Substitutions in a minibinder against a nucleotidyltransferase domain-containing protein

The target is a nucleotidyltransferase domain-containing protein from Rhodococcus.

Target sequence: MTGDPEIEHHSGKPRTADTDRLLAVLAAHRSGLRDLAHTYCARDIHVFGSVARGDAGPRSDIDLLASFNGPDYEQLMAMLGFAEQLTELLGVAVDVIARELSVDFVPGPTIALEM

Starting binder sequence: SLKELLSPDAGPASLRAAERALRILERRRERLRRRMRREMRETGLPAEETPAGRILRVTLEEIARFEEVIEGMRRHRREHGLQ

All structures and outcomes described here are computed predictions that have not been verified by measurement.

Round 1. The binder carrying R31I is predicted to underperform the running best, initially the starting design, in binding the target. In the binder's first helix, R31 forms salt bridges with target D61 and D95. Isoleucine cannot pair with these carboxylates, which probably explains why the variant has no reliably modelled binding mode.

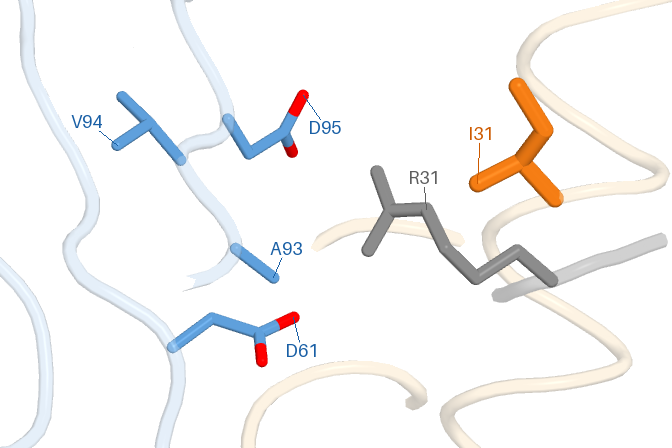
R31I near target D61, A93, V94 and D95, with the old side chain in gray, the new one in orange and target residues in blue. Only one of the repeated predictions is pictured each time, with dashes for its possible hydrogen bonds; the description keeps to bonds found in a majority of the models.

Round 2. Computationally, the binder carrying A17I binds unfavorably compared with the running best. A17, in the first helix, only grazes target Y73 and M77. The variant cannot be placed with confidence, so crowding by the larger, branched side chain is only a possible explanation.

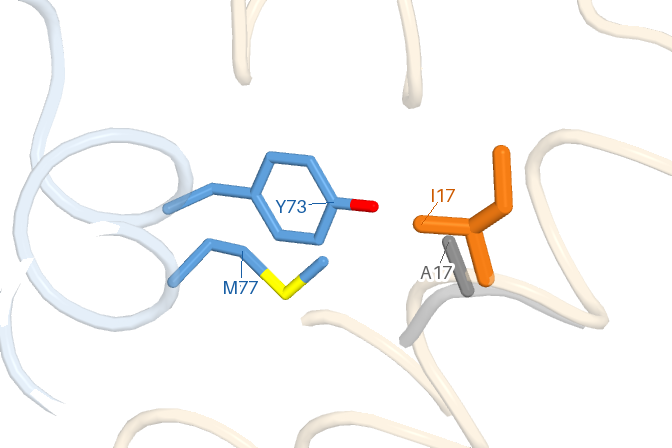
A17I laid onto the earlier design's pose, beside target Y73 and M77.

Round 3. With R31E, the binder is expected to underperform the running best. Glutamate puts a negative charge where arginine pairs with target D61 and D95, and no dependable complex emerges. Repulsion may contribute, but since neutral isoleucine also falls short, losing the arginine is the likelier common cause.

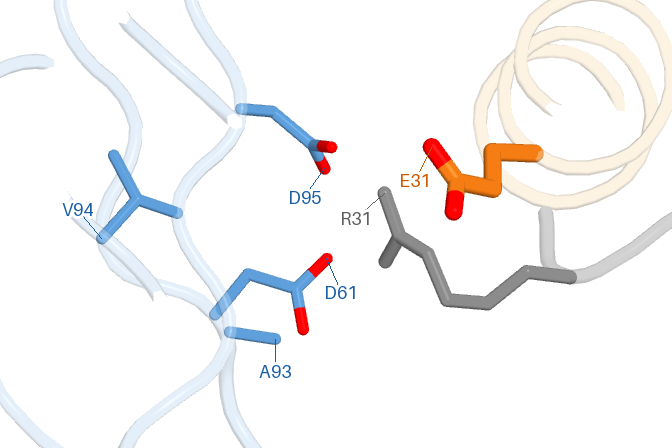
R31E with target D61, A93, V94 and D95.

Round 4. The binder carrying L25V and E42M is predicted to underperform the running best. In the first helix, L25 rests against target L80, while E42 has no lasting target contact. The shorter valine may fail to reach that leucine, but the variant's placement is uncertain and neither substitution is tested alone.

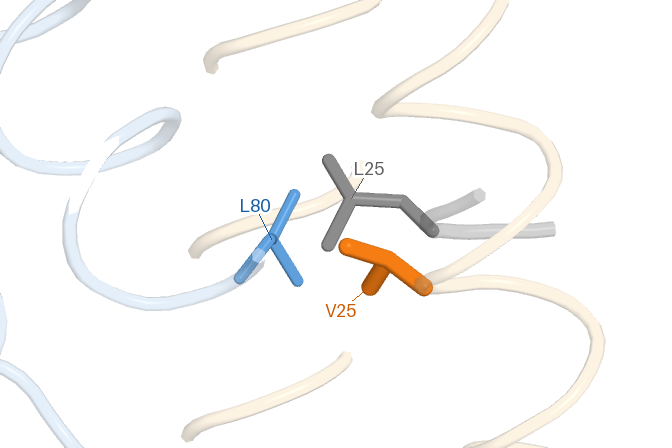
L25V beside target L80.

Round 5. Computationally, the binder carrying R38D binds less favorably than the running best. R38, late in the first helix, lies against target R59. Aspartate might seem a better partner for a positive residue, yet the variant has no well-defined pose. The reach of arginine may matter more here than charge matching.

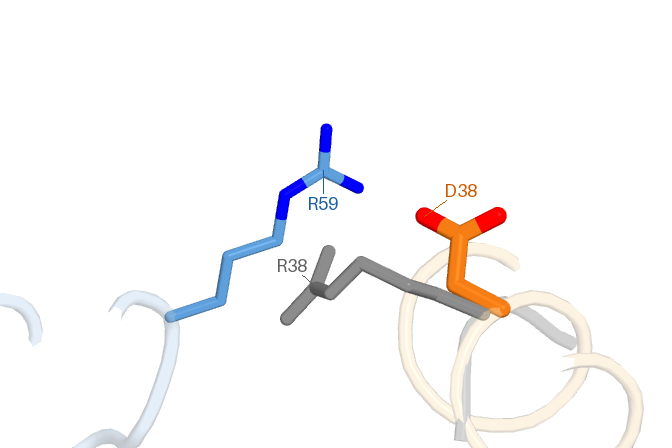
R38D laid onto the earlier design's pose, beside target R59.

Round 6. With P51T, the binder is expected to outperform the running best by a wide margin. In the second helix, P51 only brushes target R53, whereas threonine hydrogen-bonds to it. Salt bridges also appear from binder R38 to target D61 and from binder E42 to target R59. Threonine offers a hydroxyl that proline lacks, and may also let the helices settle differently. P51T is carried forward.

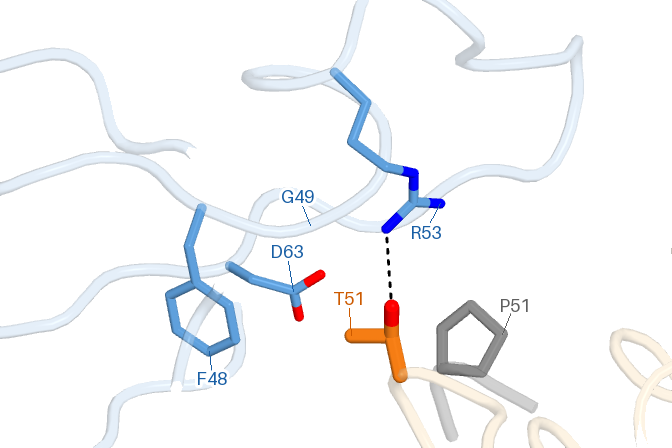
P51T among target F48, G49, R53 and D63.

Round 7. The binder carrying L6P and F66M is predicted to outperform the running best. In the binder's opening loop, L6 has no stable partner, but proline lies against target Y73. In the second helix, methionine keeps the contacts of F66 with target Y73 and L76, and binder V69 also reaches Y73. Fuller nonpolar packing around this tyrosine may outweigh the loss of the salt bridges gained in round 6. Both substitutions are kept, their separate contributions unknown.

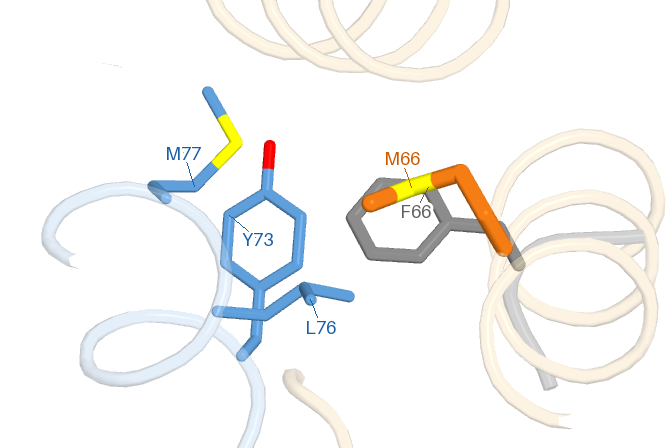
F66M with target Y73, L76 and M77.

Round 8. Computationally, the binder carrying L32Y binds comparably to the running best. L32, in the first helix, scarcely meets target D95, while tyrosine packs against it and hydrogen-bonds to target D63 and D95. However, binder R35 loses its salt bridge to target D63, and other contacts shift. The gains and losses may cancel, and L32 stays.

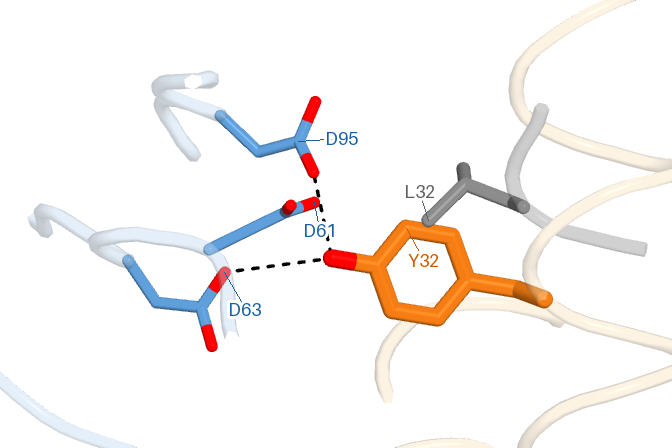
L32Y with target D61, D63 and D95.

Round 9. With S1W and R31I, the binder is expected to fall far below the running best. The terminal S1 lightly touches target L101, S102 and V103, and R31 pairs with target D61 and D95, but neither replacement holds a steady contact. Round 1 points to the lost salt bridges, although tryptophan may add its own cost.

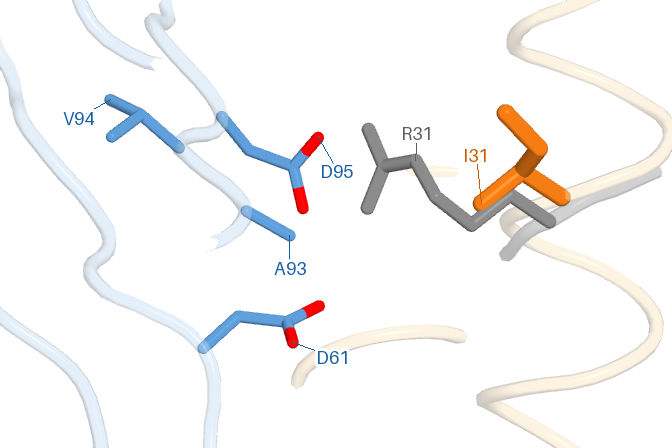
R31I beside target D61, A93, V94 and D95.

Round 10. The binder carrying R54V and M66W, both in the second helix, is predicted to underperform the running best. Valine trades the hydrogen bond from R54 to the backbone of target V106 for packing against target F105. Tryptophan loses methionine's contacts with target Y73 and L76, perhaps because its rigid ring fits poorly, and binder P6 also leaves Y73. Either substitution could be responsible.

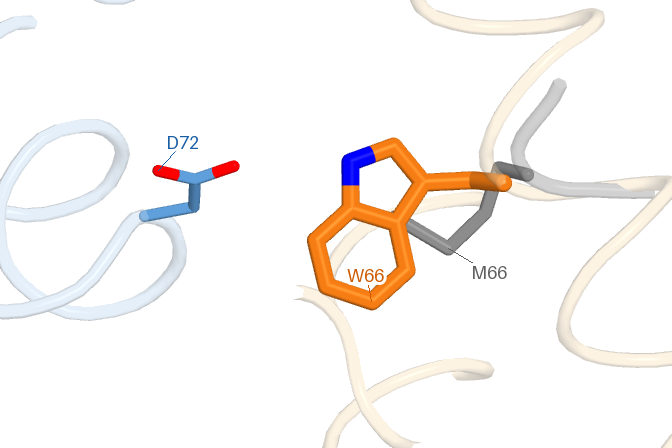
M66W near target D72, with the old binder laid onto the new pose.

Round 11. Computationally, the binder carrying E62M and M66V binds about as well as the running best. In the second helix, E62 lies against target L76, whereas M62 reaches the nonpolar target residues M79 and L101. The short V66 gives up target Y73 and only skims L76. One change may offset the other, and neither is kept.

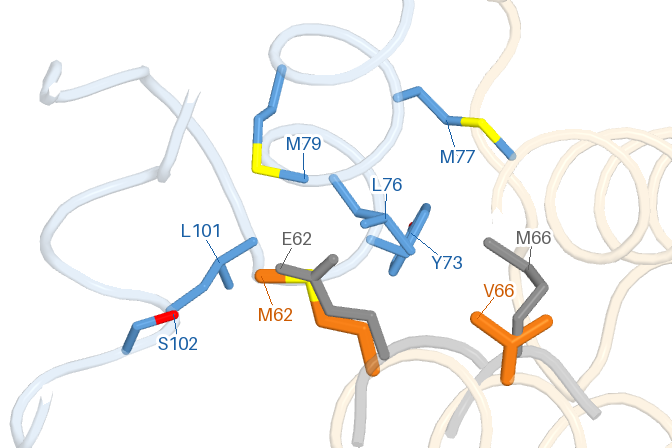
E62M and M66V with target Y73, L76, M77, M79, L101 and S102.

Round 12. With L25F, the binder is expected to underperform the running best. Phenylalanine extends leucine's contact with target L80 to L76 and M79, but binder P6 loses target Y73 and binder I55 loses target F105. The larger ring may gain local packing by shifting the rest of the binder.

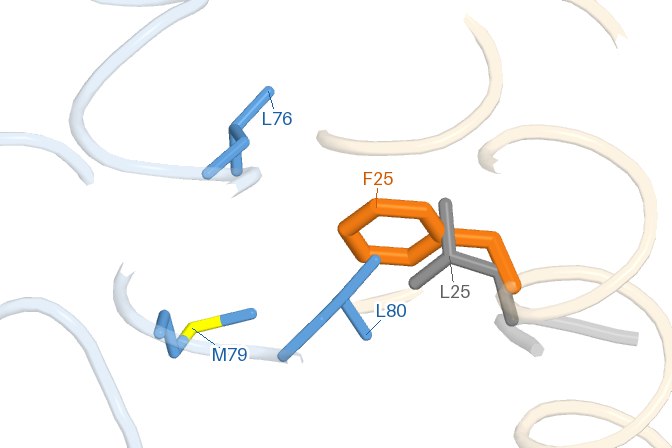
L25F against target L76, M79 and L80.

Round 13. The binder carrying R65Y is predicted to outperform the running best by a large margin. At this stage R65, in the second helix, has no persistent target contact. Tyrosine packs against target Y73 and L76 and hydrogen-bonds to the Y73 backbone, suggesting that a ring with a polar tip suits this site. The binder's opening loop also engages, with S1 forming a backbone hydrogen bond to target E100 and L2 meeting target L76. R65Y is carried forward.

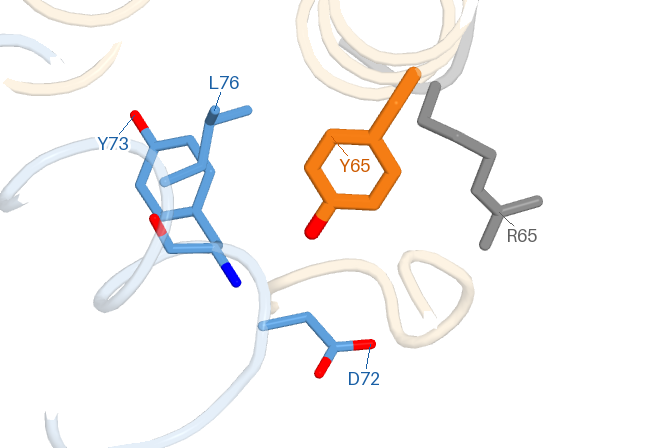
R65Y with target D72, Y73 and L76.

Round 14. Computationally, the binder carrying E4D binds comparably to the running best. Either residue in this loop position makes a backbone hydrogen bond to target D72 and holds a negative charge near it. Aspartate loses the packing against D72, and binder L2 leaves target L76, apparently at little cost. E4 is retained.

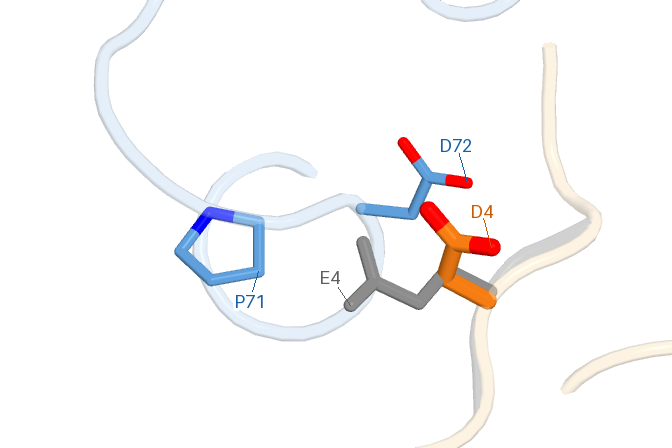
E4D beside target P71 and D72.

Round 15. With R27E and Y65K, the binder is expected to underperform the running best severely. R27, in the first helix, has only a glancing contact with target E84, which glutamate does not keep. Lysine loses the hold of Y65 on target Y73 and L76, and binder S1, L2 and K3 lose contacts too. Round 13 makes removal of the tyrosine a likely cause, though R27E may contribute.

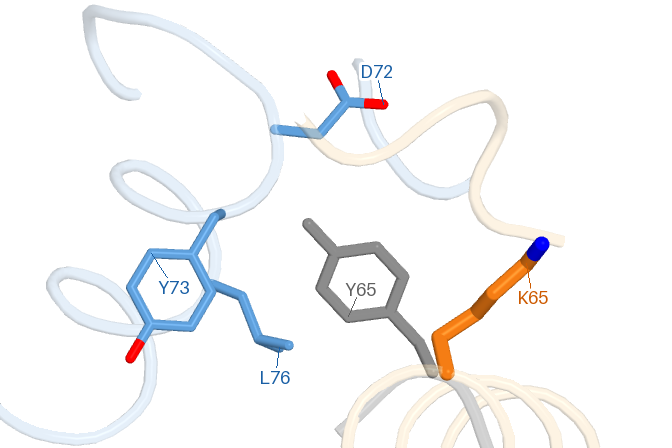
Y65K with target D72, Y73 and L76.

Round 16. The binder carrying R28L and R31M is predicted to bind far less well than the running best. In the first helix, R28 hydrogen-bonds to the backbone of target V94 and pairs with target D95, while R31 bridges target D61 and D95 and rests on A93. Nonpolar replacements cannot supply these salt bridges, which plausibly explains the absence of a reliable pose.

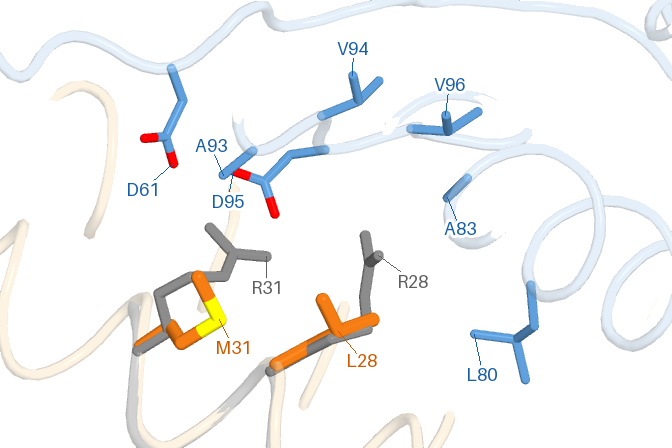
R28L and R31M laid onto the earlier design's pose, near target residues including D61, A93, V94 and D95.

The best design overall carries L6P, P51T, R65Y and F66M. It ranks far above the starting design in predicted binding, and its interface is modelled with confidence.

Final binder sequence: SLKELPSPDAGPASLRAAERALRILERRRERLRRRMRREMRETGLPAEETTAGRILRVTLEEIAYMEEVIEGMRRHRREHGLQ

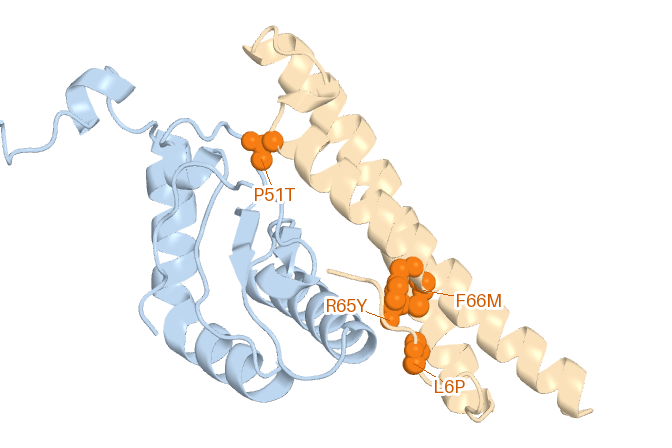
The final complex, with the target in pale blue, the binder in pale orange and the side chains that differ from the start as orange spheres.

The predictions favor a binder that meets the target's acidic D61, D63 and D95 with arginines at positions 28, 31 and 35, the evidence being most direct for R31. Nearby, they prefer arginine to aspartate at binder position 38, and a hydrogen-bonding threonine at position 51 opposite target R53. In the modelled interface, the binder's nonpolar I55 and V58 cover target I97 and F105, while R54 bonds to the backbone of target V106.

Around target Y73 and L76, the predictions favor tyrosine at binder position 65, supported by nonpolar packing from P6, M66 and V69. They disfavor nonpolar or acidic replacements for R31, and added bulk in the form of isoleucine at position 17 or phenylalanine at position 25. Lysine at position 65 and tryptophan at position 66 also look best avoided, although each is assessed only alongside another substitution.